# Side-chain changes in a minibinder against a DUF1798 protein

A phenylalanine on a loop marked the binding site of the DUF1798 domain-containing protein from Alkalihalobacillus. Together with a second phenylalanine and a tyrosine, it formed an aromatic patch beside helices bearing several acidic side chains. Every structure and binding effect described here was predicted by computation, not measured.

Target sequence: MTEEQLQQLRDVNKALRDKNEFAHDFFVHKARQEGYEPDFFGKVKPFTDEVTELTALWERLVESFVREYKPNQLYANQITQTVDNFETVAIKSFYGNTSLKRQLETFKSIKYVLSQVDEALNNLTN

Starting minibinder, 87 residues: MIEELIEELEEIMEYLSKVVNDEEDEEIEMIIDDAFEEYDEDVYENVKKLVEKAKKASGKERKKILQAILLIAFYLVLRLRRAKRRQ

Here is the predicted structure of the unmutated complex.
Amino acid sequence: MTEEQLQQLRDVNKALRDKNEFAHDFFVHKARQEGYEPDFFGKVKPFTDEVTELTALWERLVESFVREYKPNQLYANQITQTVDNFETVAIKSFYGNTSLKRQLETFKSIKYVLSQVDEALNNLTN
Amino acid sequence: MIEELIEELEEIMEYLSKVVNDEEDEEIEMIIDDAFEEYDEDVYENVKKLVEKAKKASGKERKKILQAILLIAFYLVLRLRRAKRRQ
Repeated sequence: MTEEQLQQLRDVNKALRDKNEFAHDFFVHKARQEGYEPDFFGKVKPFTDEVTELTALWERLVESFVREYKPNQLYANQITQTVDNFETVAIKSFYGNTSLKRQLETFKSIKYVLSQVDEALNNLTN
Repeated sequence: MIEELIEELEEIMEYLSKVVNDEEDEEIEMIIDDAFEEYDEDVYENVKKLVEKAKKASGKERKKILQAILLIAFYLVLRLRRAKRRQ
């Protein structure tokens, strides 16, 4: 991977961390409020489309990263699972009838993998 | 072709969003589309059941069922786009 590709991975990893935090905050504070109605074309679809574009780029870059650098505690099955989790959580975070426990566990799982990517990238510069 | 399936599902999504918001009793059976069957037979049967339930429901209950079908279609679009990228 070039330095440019590594920087691109840092940037997309940060963007996805921000999306996960937004989804978490929206789910807990907005979607679960009584009287809230999901806005599919105004909010759900645009957010999810943006997340899926970011995860597609992230998946390609992190797969190359893992293949080349073989970082500790970051494995190929976590990458695939994180992509699946992101697509699901992006949609479900707008629907307040989604299981609170399940959503919180999914946000945490995503956050863990993204933090492992950040740590692995930081270890390269050290 | 995967792209044709995506386009068909996106048309269904657009139709559903109009039906969900307007409460019109138009031909919701149009939602039962071969695109669902071509993807997965179990999904197709589930959508058929949901459409039958929606035909018997009204108000909030009907709206919730139609929203569920909309989300199934959207999830399939996302999965098909990912599969296309991996070709």

The binder met the target with two helices. From helix 1, M13 lay against the target's loop phenylalanine, F40, and against K45, while S17 touched target F41. From helix 4, L70, L71 and F74 gathered around F40, L78 rested on target T48 and T52, and R81, R82 and R86 paired with the target's acidic residues.

Each trial altered the incumbent, meaning the best design so far, and a change was carried forward only if the variant ranked better.

## Trial 1: F74L

F74L, in binder helix 4, ranked worse than the starting design and was dropped. The phenylalanine had nestled among target F40, K45, T48 and I91, whereas the leucine variant could not be placed reliably. Leucine is hydrophobic too, but its smaller side chain probably filled this space less well than a flat ring.

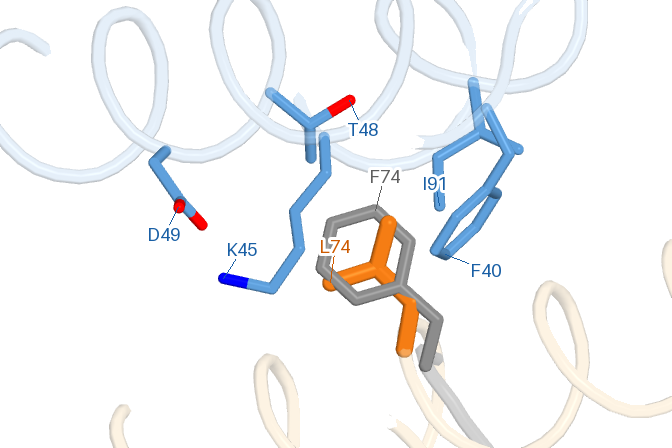
F74L is shown with the old side chain in gray, the new one in orange, and target F40, K45, T48, D49 and I91 in blue. Only one of the repeated predictions is pictured each time, with dashes for its possible hydrogen bonds; the text counts only contacts that most of the models share.

## Trial 2: S17E

The helix 1 change S17E was predicted to be helpful and gave a new incumbent. Like serine, glutamate lay against target F41, and its longer chain may have covered more of the ring. Elsewhere, binder L70 gained contact with F41, while L71 let go of target I91.

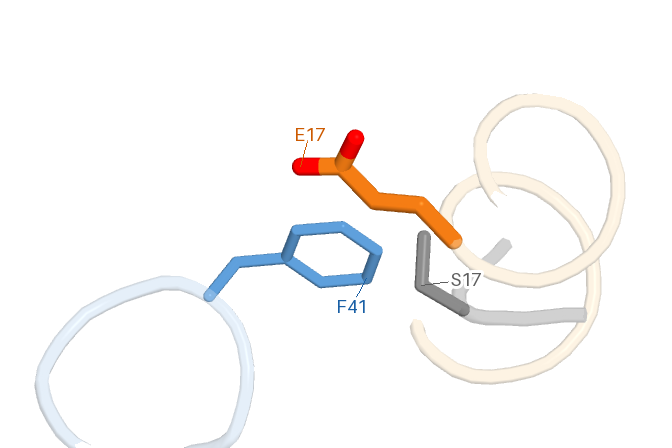
S17E is shown beside target F41.

## Trial 3: E17V+F74S

E17V+F74S was far inferior by the score. Binder E17 had touched target F41, and F74 had reached from F40 to I91, but no dependable arrangement emerged for the variant. Trading a large ring for a small polar group was a plausible cause, although the two changes were not tested separately.

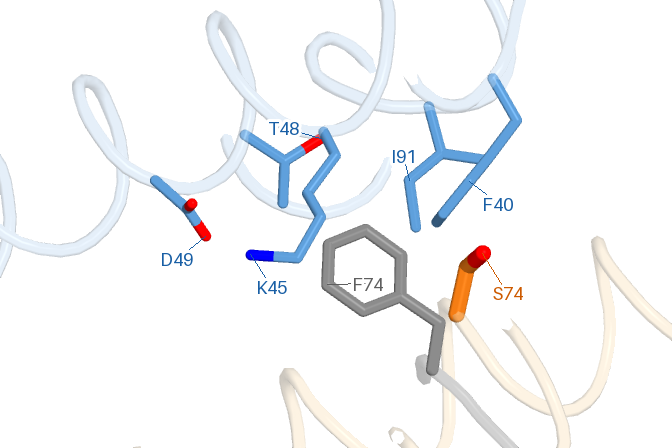
F74S is shown with target F40, K45, T48, D49 and I91.

## Trial 4: M13V

With M13V in helix 1, the design ranked far worse. Methionine had reached target F40 and K45, while the short, branched valine held no consistent contact. The binder shifted, its R79 pairing with target E87 and its L70 leaving F41. Position 13 appeared to need more reach than valine offered.

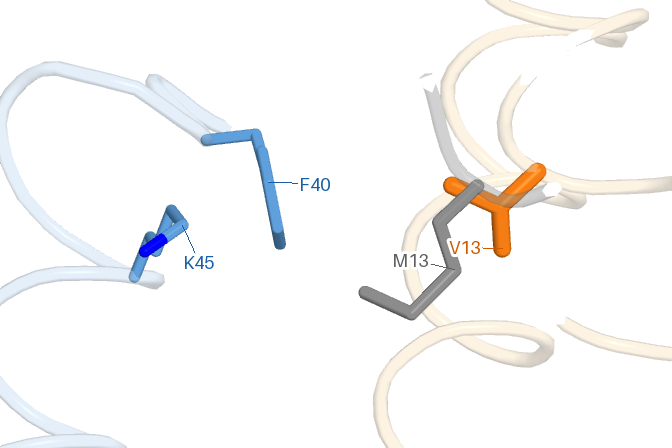
M13V is shown near target F40 and K45.

## Trial 5: E17Q

E17Q was predicted to be harmless but brought no gain, so E17 stayed. Glutamine kept the contact with target F41, although binder L70 lost its own and R81 came near the similarly charged target K45. Since glutamine resembles an uncharged glutamate, length probably mattered more here than charge.

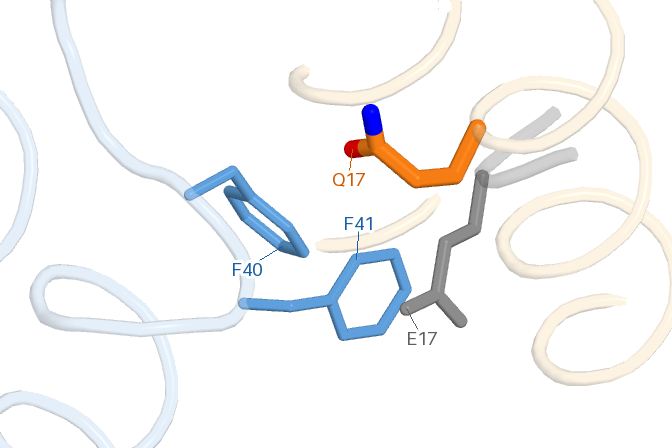
E17Q is shown with target F40 and F41.

## Trial 6: M13Y

M13Y ranked about level with the incumbent and was not adopted. Tyrosine touched target F40 and K45 as methionine had, suggesting that another long, largely nonpolar side chain could serve. Binder E14 and E17 gained contacts with target F41 and F40 respectively, and K63 formed a salt bridge to target E37, while L70 left F41. New contacts alone did not ensure a better design.

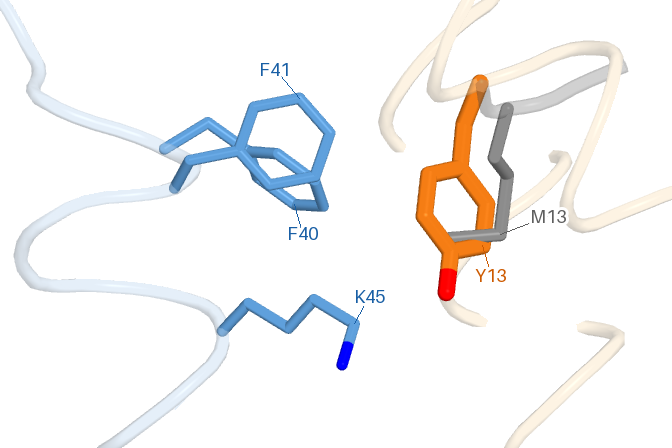
M13Y is shown with target F40, F41 and K45.

## Trial 7: L78F

In helix 4, L78F was expected to hurt binding greatly. Leucine had rested on target T48, but with phenylalanine the binder's placement became uncertain. A rigid ring may have been too bulky to fit against the target helix.

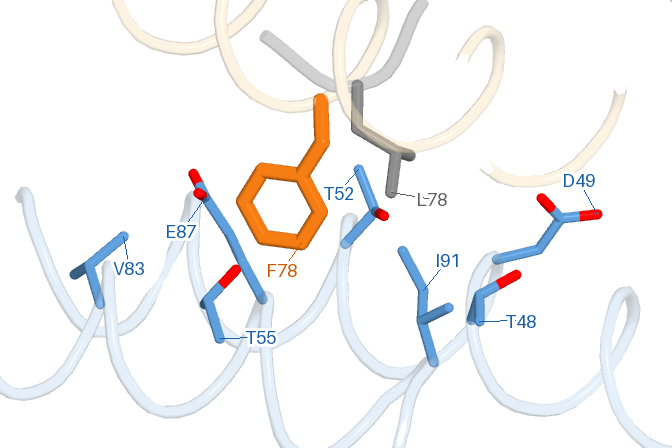
L78F is shown among target T48, D49, T52, T55, V83, E87 and I91.

## Trial 8: F74L

F74L, now made in the incumbent carrying E17, ranked far worse. Where the ring had touched target F40, K45, T48 and I91, leucine again yielded no trustworthy model of the complex. The earlier gain in helix 1 had evidently not made the ring dispensable.

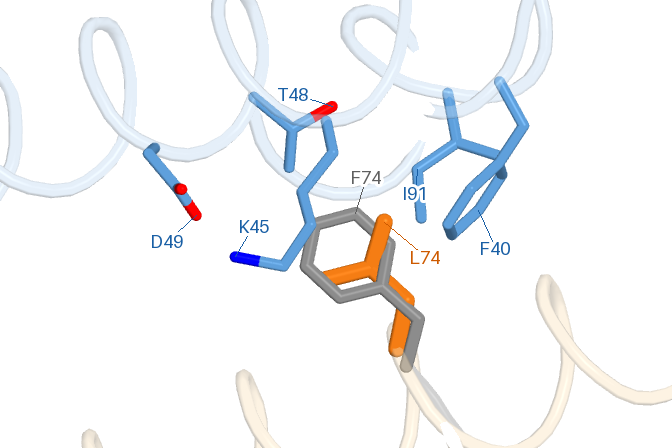
F74L is shown among target F40, K45, T48, D49 and I91.

## Trial 9: E17Q+R81T

The pair E17Q+R81T was inferior by the score. Glutamine still touched target F41, and binder L70 again lost that contact. In helix 4, threonine gave up the arginine's salt bridge to target D49 and found no lasting partner. Because E17Q alone had been neutral, R81T was the likelier cause.

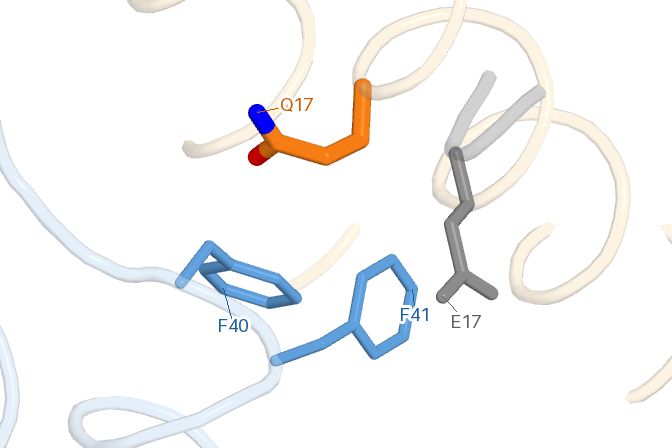
E17Q is shown beside target F40 and F41.

## Trial 10: L78Y

L78Y was predicted to be very harmful. Leucine's contact with target T48 gave way to a complex with no reliable arrangement. Tyrosine thus echoed phenylalanine, strengthening the inference that this position had too little room for a ring.

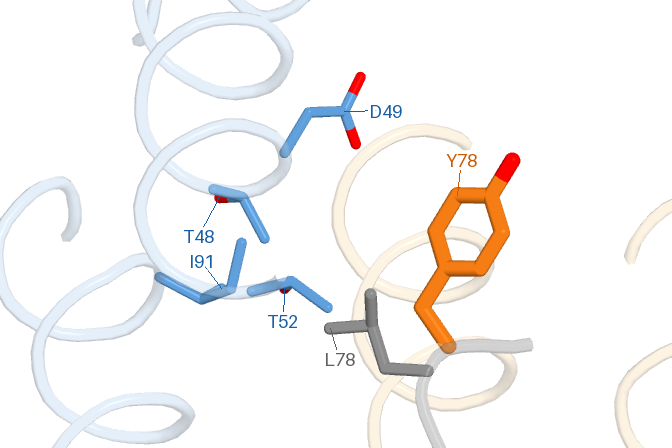
L78Y is shown with target T48, D49, T52 and I91.

## Trial 11: L5T+Q67H

L5T+Q67H was superior by the score, and both changes entered the incumbent. Position 5, in helix 1, had no stable contact with the target before or after. In helix 4, glutamine had only grazed target P38, whereas histidine lay against target Y95 and hydrogen-bonded to it. Histidine's flat, polar ring suits a tyrosine partner and offered a plausible explanation, but a contribution from L5T could not be excluded.

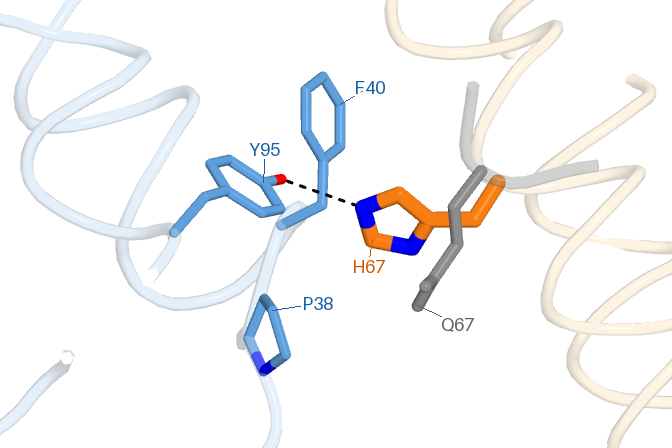
Q67H is shown with target P38, F40 and Y95.

## Trial 12: L71G

The helix 4 change L71G ranked far worse. Leucine had covered target F40 and Y95, while glycine only brushed them and I91. Binder H67 traded its hydrogen bond to Y95 for one involving the backbone, M13 left target K45, and R81 lost D49. New contacts with target E37 and P38 did not compensate. Glycine probably left a hollow and may also have loosened the helix.

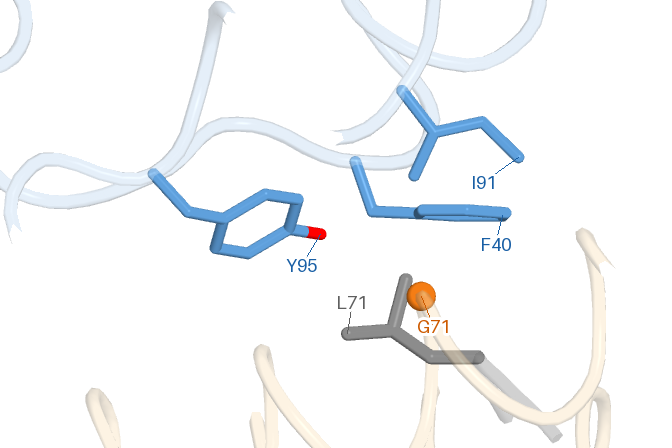
L71G is shown with target F40, I91 and Y95.

## Trial 13: Y75E

Y75E, in helix 4, was expected to help and was carried forward. Tyrosine had skimmed target T88 and I91, and glutamate only skimmed I91 and K92. Binder L78 moved from target T48 to T52, and R82 settled against D84 and E87, while the salt bridges from R81 to target D49 and from R82 to target E59 disappeared. Removing the ring may have let the helix sit better, but the contacts gave no clear explanation.

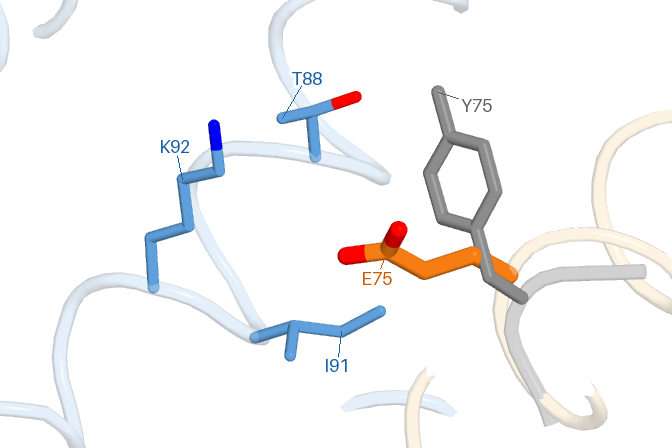
Y75E is shown near target T88, I91 and K92.

## Trial 14: M13E

M13E was predicted to be harmful. Glutamate kept neither of methionine's contacts with target F40 and K45, though binder E75 drew closer to target I91. A carboxylate was probably a poor substitute for nonpolar surface beside F40, even with a lysine nearby.

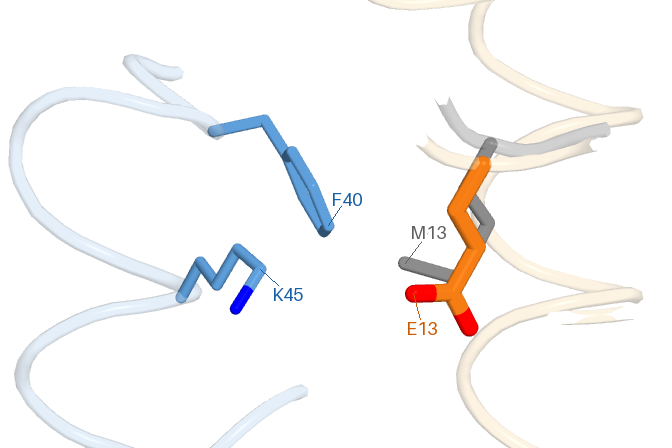
M13E is shown with target F40 and K45.

## Trial 15: L70Q

With L70Q in helix 4, the design ranked worse. Leucine had touched both target F40 and F41, but glutamine kept only F40. Binder M13 also lost target K45, and L78 lost T52. The neighboring aromatic rings seemed to prefer a hydrocarbon partner to a polar amide.

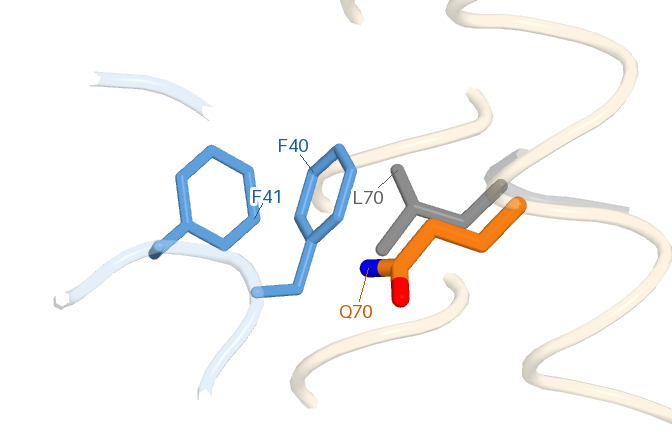
L70Q is shown beside target F40 and F41.

## Trial 16: M13E+F74L

M13E+F74L proved far inferior by the score. Glutamate replaced methionine's packing with a salt bridge to target K45, and leucine touched the same target residues as phenylalanine had. The drop exceeded that of M13E alone, implying an added cost from F74L that the contacts did not reveal. A side chain can keep its neighbors while fitting them less snugly.

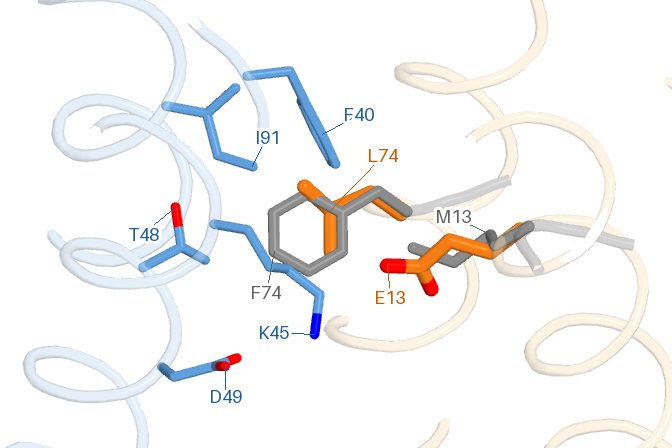
M13E and F74L are shown with target F40, K45, T48, D49 and I91.

## Trial 17: L71D

L71D was expected to hurt badly. Aspartate stayed against target Y95 and hydrogen-bonded to it, but lost leucine's contact with F40, and binder H67 lost its hold on Y95. As with glycine, the likely problem was missing hydrophobic bulk, here perhaps compounded by a partly buried charge.

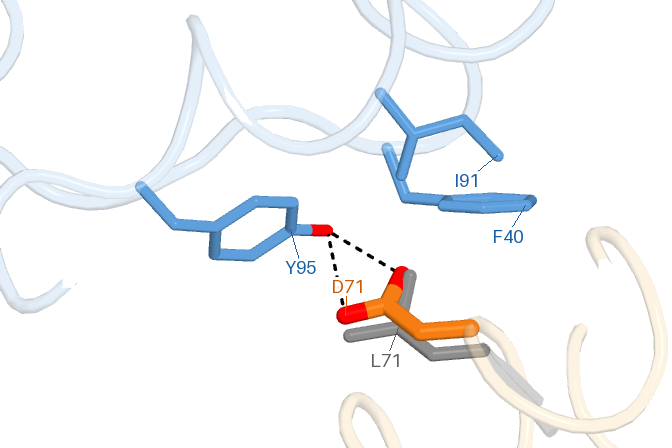
L71D is shown with target F40, I91 and Y95.

## Trial 18: K63R+F74L

K63R+F74L ranked worse than the incumbent. Neither lysine nor arginine at position 63, in helix 4, engaged the target consistently. Leucine at 74 kept target F40, T48 and I91 but lost K45. Binder E10 and K60 gained salt bridges to target K45 and E37 respectively, and H67 reached P38. The outcome fitted the other F74L results, though K63R was never tested alone.

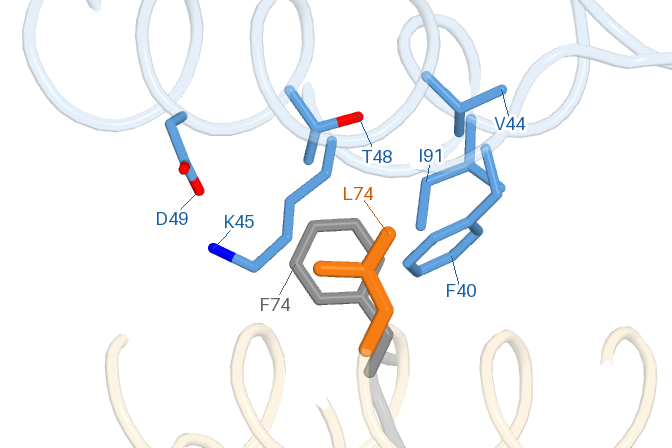
F74L is shown with target F40, V44, K45, T48, D49 and I91.

## Trial 19: L78M

L78M was inferior by the score and was not kept. Leucine had rested on target T52 and I91, while methionine retained I91 and exchanged T52 for T48 and E87. Taken with the aromatic variants, this suggested that leucine's compact shape mattered beyond its hydrophobicity.

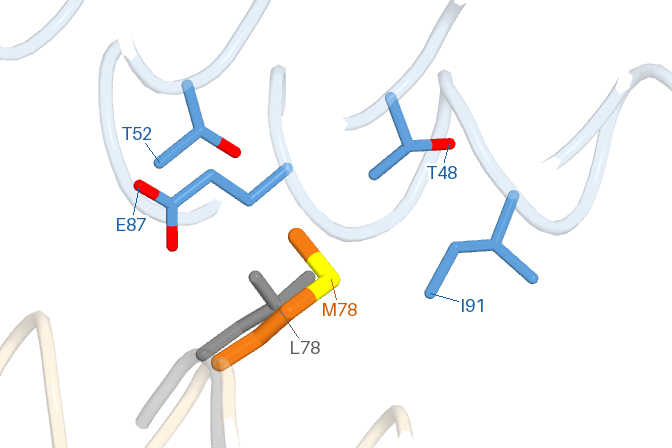
L78M is shown with target T48, T52, E87 and I91.

## The design with L5T+S17E+Q67H+Y75E

The best design carried L5T+S17E+Q67H+Y75E. It ranked far better than the start, and its interface was predicted with confidence.

Final sequence: MIEETIEELEEIMEYLEKVVNDEEDEEIEMIIDDAFEEYDEDVYENVKKLVEKAKKASGKERKKILHAILLIAFELVLRLRRAKRRQ

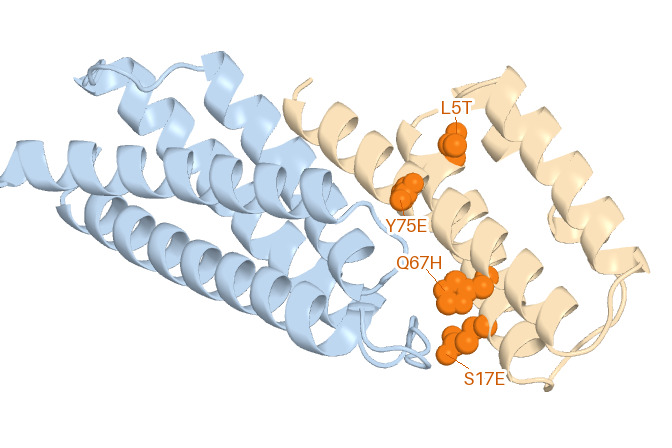
The whole final complex is shown with the target in pale blue, the binder in pale orange, and side chains that differ from the start as orange spheres.

## What this target wanted from a binder

The predictions favored a hydrophobic cluster around target F40, built from binder positions 13, 70, 71 and 74. Phenylalanine was preferred at 74, where every variant lacking it ranked worse, and leucine at 70 and 71. Position 13 called for a long, largely nonpolar side chain, with methionine and tyrosine about equal. At 78, against the target's helices, leucine outranked everything else tried.

Around that cluster, the predictions favored polar side chains. Glutamate or glutamine suited position 17 beside target F41, and glutamate outranked tyrosine at 75. Histidine at 67 engaged target Y95, although its gain was seen only together with L5T. Binder R82, R85 and R86 met the acidic patch of target E59, D84 and E87, a sensible match of charges that no trial tested directly.

The predictions disfavored shrinking positions 13, 71 or 74, putting an acid at 13 or 71 or an amide at 70, and placing a ring or methionine at 78. New salt bridges and hydrogen bonds did not rescue designs that had given up this nonpolar fit.